# Side-chain replacements in a minibinder against SepF

The target is the cell division inhibitor SepF from Lentzea flaviverrucosa, possibly a single domain of it.

Target sequence: MRLDDTAKFQPTAYRDLRSLGETYRDGQPVLLDLTDTSDADAKRFVDVSAGLVFHARGSMDKVSSRVFILTPPLKNPKQRDLG

Starting binder sequence: SKEEIKKAKKAIKEVVKLLKKKGESKEEIKKKVKKLAKKNKISKKAKLSVLDSVDVFFELDEEKQKLFLKGLKDLVEDSGDPDLLEFFLNN

Here is the predicted structure of the unmutated complex.
């Protein structure tokens, strides 16, 4: 798997988080970039993103003050399939 | 499907309240989730996703539990994006 396939998202509304979630669930790491986001929206986007990530049992790491990396559970993808 | 999302939203709000109390066991909360799912006639898929959210909550440490509940609350209390909530429920 190539980490260069990390998808950058700069959400401006809640609906943008669906595309982030779809990309994340497909197994791509996501860079959540909130540098141009208001404080109120950034907090909400972080909260919802953490919900999606924890529900999938992945991880969320802060890269800088307003930038996060969302890592899928990187175990063998076949391990996550129907068995 | 939009009506199902509205029903699931109501159920998730109740689950968040139950999890915030921390006084009930996981089994008691899951039993209440099943009751809410039947009462509100939410889909089997949505019911299973909400039940899984309860399991996830109890797998998290305390700080992540707080963040997880904030995420669930924001999914259902904000102006509401039913497509995002549907995505969350279709795990």
């Amino acid at each position: 798997m190539r980490l260069d396939d990390t998808a950058k998202f700069q959400p401006t509304a809640y609906r943008d988080l669906r595309s982030l979630g779809e990309t994340y669930r497909d197994g791509q790491p996501v860079l959540l970039d909130l540098t141009d986001t208001s404080d109120a929206d950034a907090k909400r986007f972080v909260d919802v993103s953490a919900g999606l990530v924890f529900h999938a049992r992945g991880s969320m790491d802060k890269v800088s003050s307003r930038v996060f990396i969302l890592t899928p559970p990187l175990k063998n993808p076949k391990q996550r399939d129907l068995g | 499907s939009k009506e199902e999302i509205k029903k699931a939203k109501k159920a998730i709000k109740e689950v968040v309240k139950l999890l915030k109390k921390k006084g009930e066991s996981k089994e008691e909360i899951k039993k209440k989730v099943k009751k809410l799912a039947k009462k509100n006639k939410i889909s089997k898929k949505a019911k299973l996703s909400v039940l899984d959210s309860v399991d996830v909550f109890f797998e998290l440490d305390e700080e992540k539990q707080k963040l997880f509940l904030k995420g669930l609350k924001d999914l259902v209390e904000d102006s509401g994006d039913p497509d995002l909530l549907e995505f969350f429920l279709n795990n």

Every structure and every effect on binding described here comes from computation, not experiment.

Mutant 1. D83A replaces an aspartate in binder helix 5 that has a backbone hydrogen bond with target Arg18. Against the starting design, which is the first baseline, it is expected to reduce affinity. Ala83 only grazes Arg18, and the hydrogen bond is gone. An acidic side chain may help hold this part of the binder beside the arginine.

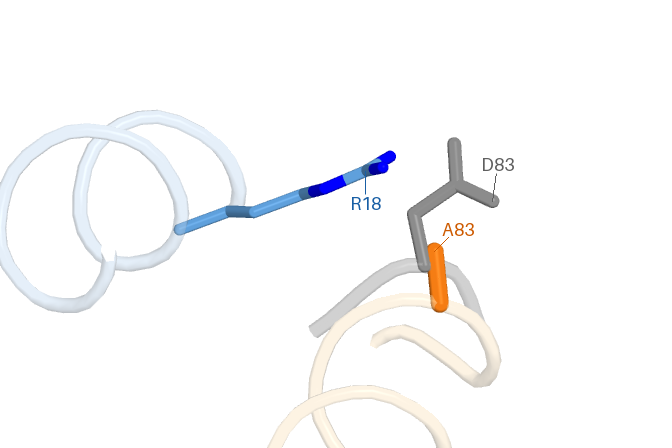
D83A beside target Arg18, with the old side chain in gray, the new one in orange and the target in blue. Throughout, dashed lines are the polar contacts of just the one model drawn; a bond that most other predictions lack is treated as absent in the text.

Mutant 2. S53N changes a helix 3 serine that lightly touches target His55. The mutant is expected to be a weaker binder. It has no reliably modelled pose, and so slight an original contact does not explain the loss.

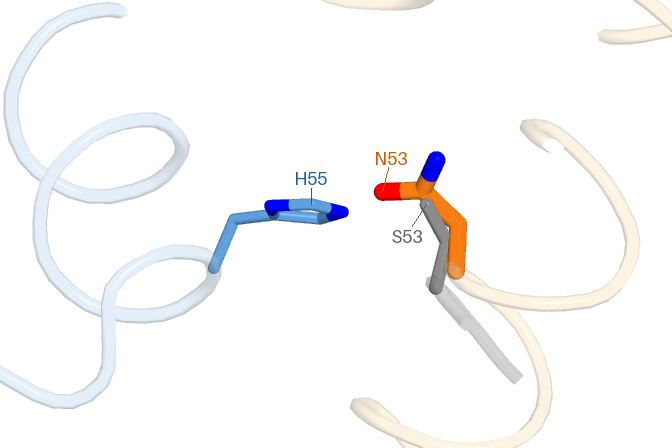
S53N and target His55.

Mutant 3. D55M replaces a helix 3 aspartate at the edge of contact with target Arg57. Predicted affinity is about the same, and the baseline stays. Met55 is just as distant from the arginine, which suggests that the charge here contributes little.

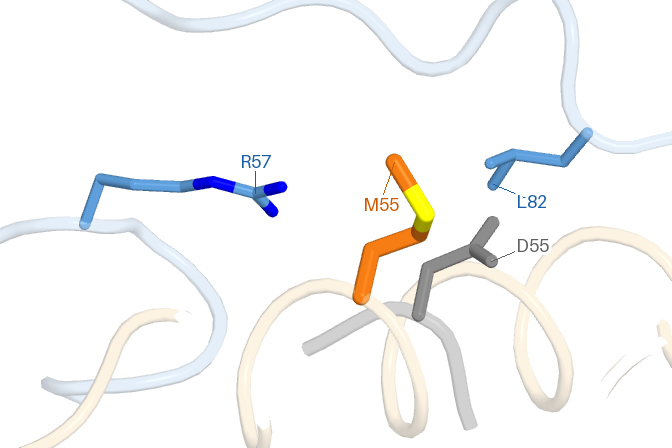
D55M with target Arg57 and Leu82.

Mutant 4. L84Y puts tyrosine in place of a helix 5 leucine that rests against target Leu17 and Arg18. This is expected to reduce affinity greatly. No dependable pose emerges. The site probably suits a compact aliphatic side chain and cannot accommodate a long, rigid ring with a polar tip.

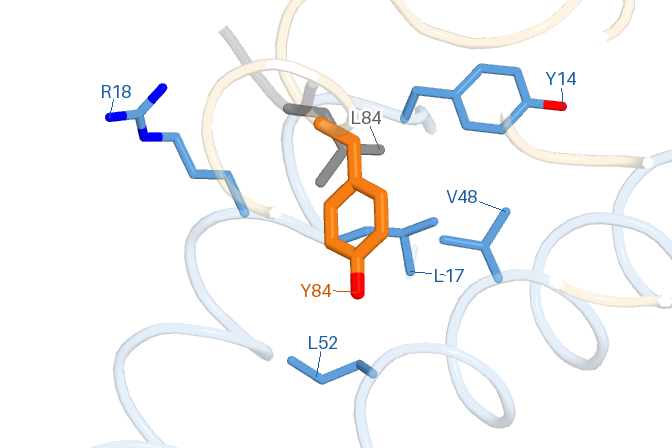
L84Y among target Tyr14, Leu17, Arg18, Val48 and Leu52.

Mutant 5. F68Q replaces the helix 4 phenylalanine that lies over target Gly51, Phe54 and His55. A much weaker binder is expected. The model cannot place it with confidence. Glycine leaves a hollow on the target helix, and a flexible amide probably fills it far less well than a broad, flat ring.

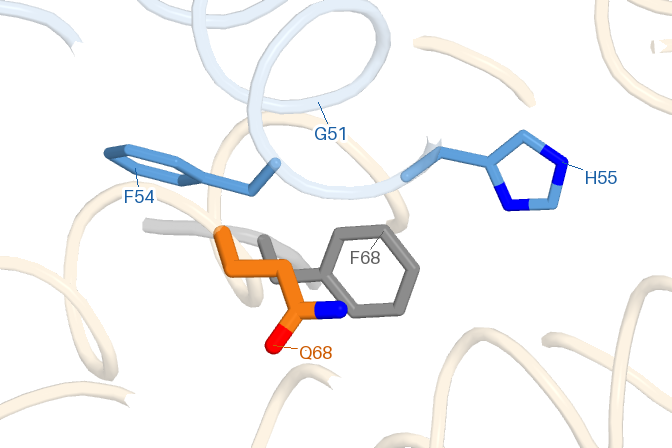
F68Q with target Gly51, Phe54 and His55.

Mutant 6. F68Y adds a hydroxyl to the same ring over target Gly51, Phe54 and His55. The replacement is expected to enhance affinity, and this mutant becomes the baseline. Tyr68 keeps the phenylalanine's packing and forms a hydrogen bond with His55. The gain likely comes from adding a polar partner for the histidine without giving up the ring.

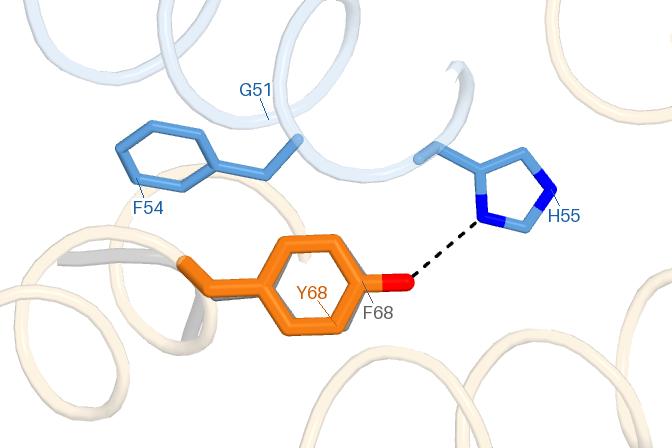
F68Y with target Gly51, Phe54 and His55.

Mutant 7. D52K reverses the charge of a helix 3 residue that forms a salt bridge with target Arg57. Relative to the F68Y baseline, it is expected to reduce affinity. Lys52 lies against target His55 and hydrogen-bonds to its backbone, but brings a positive charge close to Arg57. Binder Glu59 gains packing on Arg57, while binder Asp83 and Phe87 lose their backbone hydrogen bonds with the target, and Phe87 leaves target Leu52. Trading attraction for repulsion probably outweighs the new contacts.

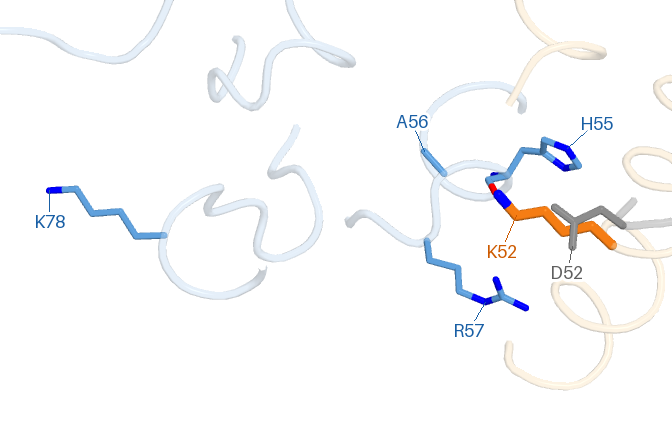
D52K with target His55, Ala56, Arg57 and Lys78.

Mutant 8. V56S replaces a helix 3 valine that, in the baseline, nestles against target Phe54, His55 and Arg57. The mutant is expected to bind more weakly. Ser56 hydrogen-bonds to Arg57 but loses the valine's packing. Binder Ser53 and Glu59 pick up nearby contacts, while binder Asp74 and Leu84 lose theirs with target Tyr14, and Asp74 also leaves target Val48. Nonpolar bulk appears to be worth more here than a hydrogen bond.

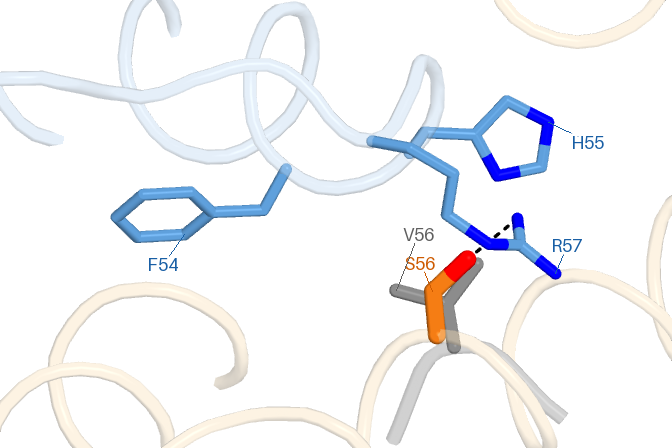
V56S with target Phe54, His55 and Arg57.

Mutant 9. F87S replaces a helix 5 ring that spans target Arg18, Gly21, Glu22, Arg25 and Leu52, at a position that also has a backbone hydrogen bond with Arg25. Affinity is expected to fall. Ser87 scarcely reaches Arg25. Binder Asp83 exchanges its backbone hydrogen bond with Arg18 for a salt bridge and packing, and binder Asp74 gains contact with target Arg44 but loses its bond to target Tyr14. These shifts apparently cannot make up for uncovering the surface around Gly21.

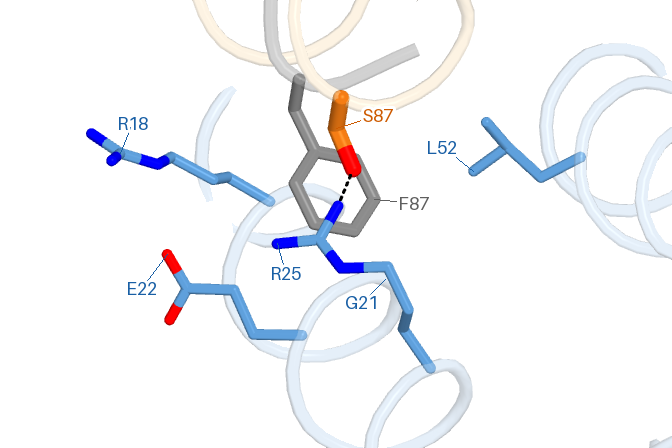
F87S with target Arg18, Gly21, Glu22, Arg25 and Leu52.

Mutant 10. K73I changes a helix 4 lysine that has no consistent contact with the target. It is expected to leave affinity essentially unchanged, and it is not carried forward. Ile73 does not engage the target either, which probably accounts for the indifference.

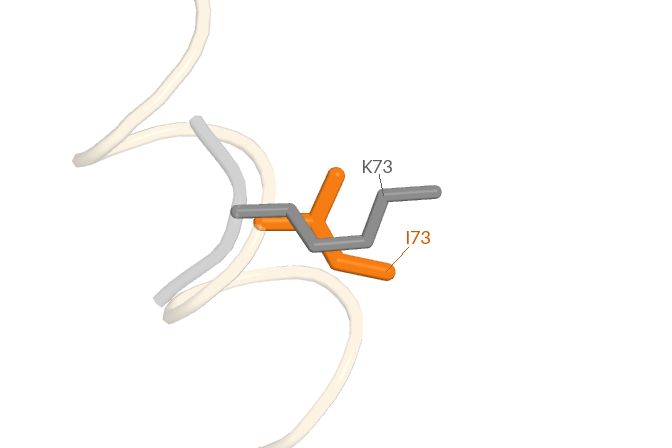
K73I, with no target residue near enough to be drawn.

Mutant 11. L67F replaces a helix 4 leucine seated against target Asp47, Ala50 and Phe54. The result is expected to be a weaker binder. Although larger, Phe67 only brushes those residues. The branched leucine seems to match this shallow surface better than a rigid ring does.

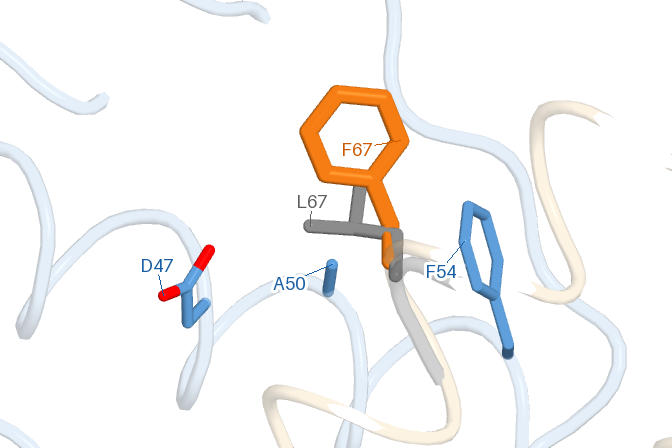
L67F with target Asp47, Ala50 and Phe54.

Mutant 12. Y68H replaces the tyrosine that covers target Gly51, Phe54 and His55 and hydrogen-bonds to His55. A large reduction in affinity is expected. There is no trustworthy pose to inspect. Taken with the glutamine result, this suggests that hydrogen-bonding ability is not enough, and that the site needs the larger, less polar ring shared by phenylalanine and tyrosine.

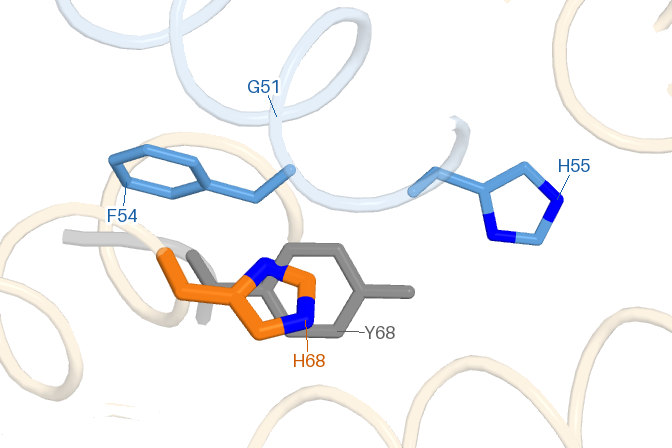
Y68H with target Gly51, Phe54 and His55.

Mutant 13. L75D puts aspartate in place of a helix 4 leucine that, in the baseline, only skims target Tyr14 and Val48. The mutant is expected to be a far weaker binder. Its pose is uncertain, and the leucine's light contacts alone do not explain so large an effect. A charge may be costly in these nonpolar surroundings, or the leucine may support the binder's own fold.

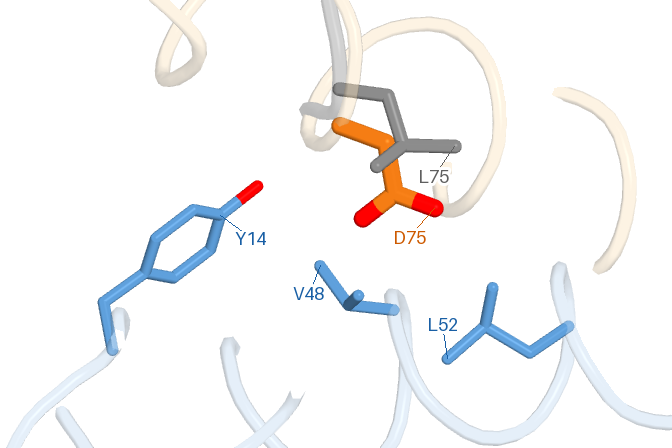
L75D laid onto the baseline's pose, with target Tyr14, Val48 and Leu52.

Mutant 14. F87Y adds a hydroxyl to the ring that contacts target Arg18, Gly21, Glu22, Arg25 and Leu52. This is expected to reduce affinity. Tyr87 still lies on Gly21, Arg25 and Leu52, but loses Arg18, Glu22 and the backbone hydrogen bond with Arg25. Binder Asp81 and Asp83 form salt bridges with Arg18, while the Asp83 backbone bond and the packing of binder Leu84 on that arginine disappear. The hydroxyl finds no hydrogen-bond partner on the target and may push the ring out of its preferred seat.

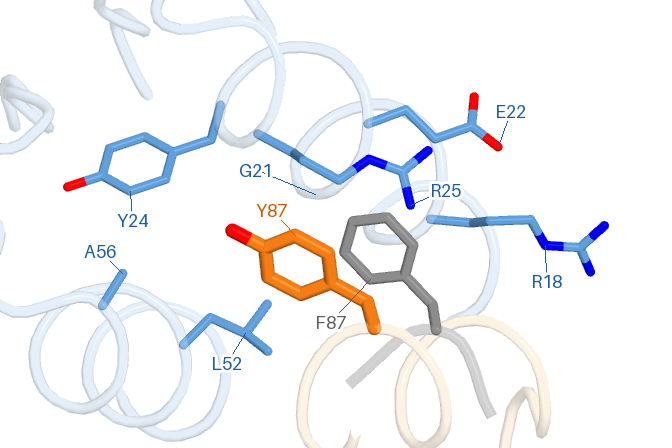
F87Y with target Arg18, Gly21, Glu22, Tyr24, Arg25, Leu52 and Ala56.

Mutant 15. V56E places glutamate where the binder's valine meets target Phe54, His55 and Arg57. It is expected to reduce affinity sharply. The complex is not modelled with confidence. Despite the neighboring arginine, this position probably needs a nonpolar side chain, as the serine result also suggests.

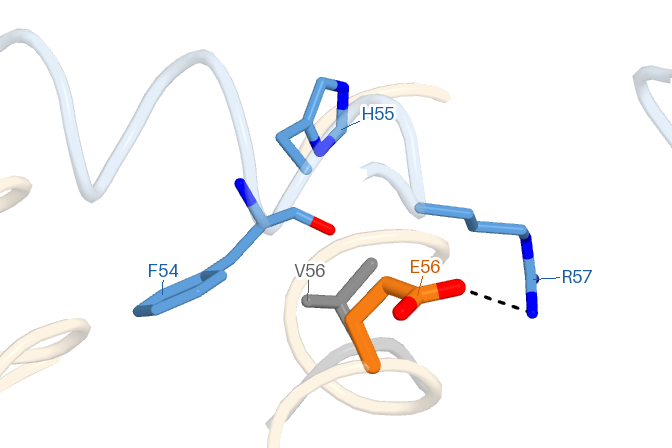
V56E with target Phe54, His55 and Arg57.

Mutant 16. K64L replaces a helix 4 lysine that leans on target Phe54. A much weaker binder is expected. Leu64 still contacts Phe54, so the local packing does not explain the result. Farther away, binder Asp74 and Leu84 lose contacts with target Tyr14, and binder Phe87 loses its backbone hydrogen bond with target Arg25, which may reflect a shift in how the whole binder sits.

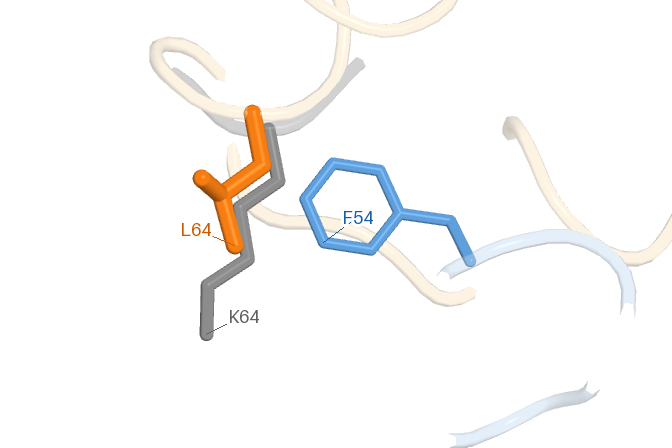
K64L and target Phe54.

Mutant 17. D74W replaces a helix 4 aspartate that touches target Val48 and has a backbone hydrogen bond with target Tyr14. The mutant is expected to be a stronger binder and becomes the baseline. Trp74 keeps both contacts, extends over target Arg44 and Asp47, and hydrogen-bonds to Asp47. The indole probably helps by covering more surface and by offering a hydrogen-bond donor in place of a negative charge near Asp47.

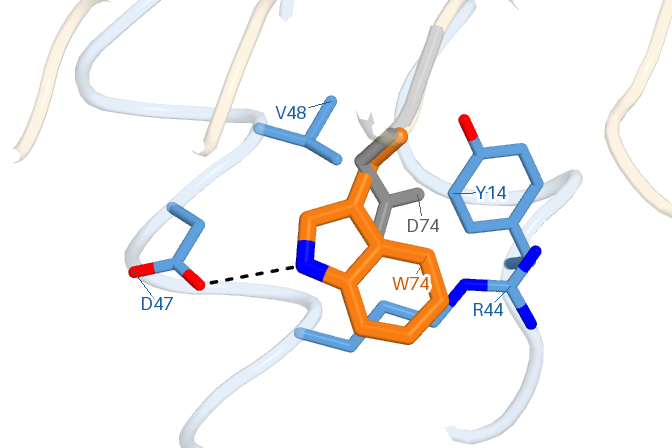
D74W with target Tyr14, Arg44, Asp47 and Val48.

The best design overall is F68Y+D74W. It has a confidently modelled interface and is expected to be a much stronger binder than the starting design.

Final binder sequence: SKEEIKKAKKAIKEVVKLLKKKGESKEEIKKKVKKLAKKNKISKKAKLSVLDSVDVFFELDEEKQKLYLKGLKWLVEDSGDPDLLEFFLNN

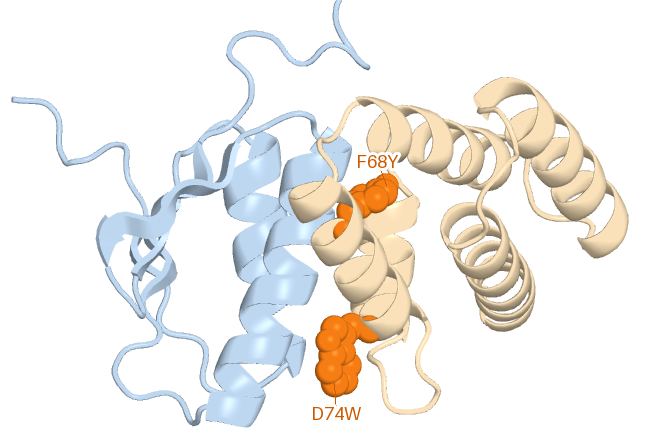
The final complex, with the target in pale blue, the binder in pale orange and the side chains of F68Y+D74W as orange spheres.

For this target, the predictions favor well-fitted rings over its helical surface. On the binder, that means Tyr68 over target Gly51, Phe54 and His55, Trp74 across target Arg44, Asp47 and Val48, and Phe87 over target Gly21 and its neighbors. Tyr68 and Trp74 each combine packing with a hydrogen bond, whereas position 87 does best with the plain phenyl ring.

Around these rings, the predictions favor aliphatic side chains at binder Val56, Leu67, Leu75 and Leu84, aspartates at binder positions 52 and 83 facing target Arg57 and Arg18, and keeping binder Lys64 and Ser53. Binder positions 55 and 73 tolerate the replacements tried. The changes to avoid are rings in place of Leu67 or Leu84, polar or charged residues at 56, a charge at 75, smaller polar residues at 68 or 87, and a positive charge facing target Arg57.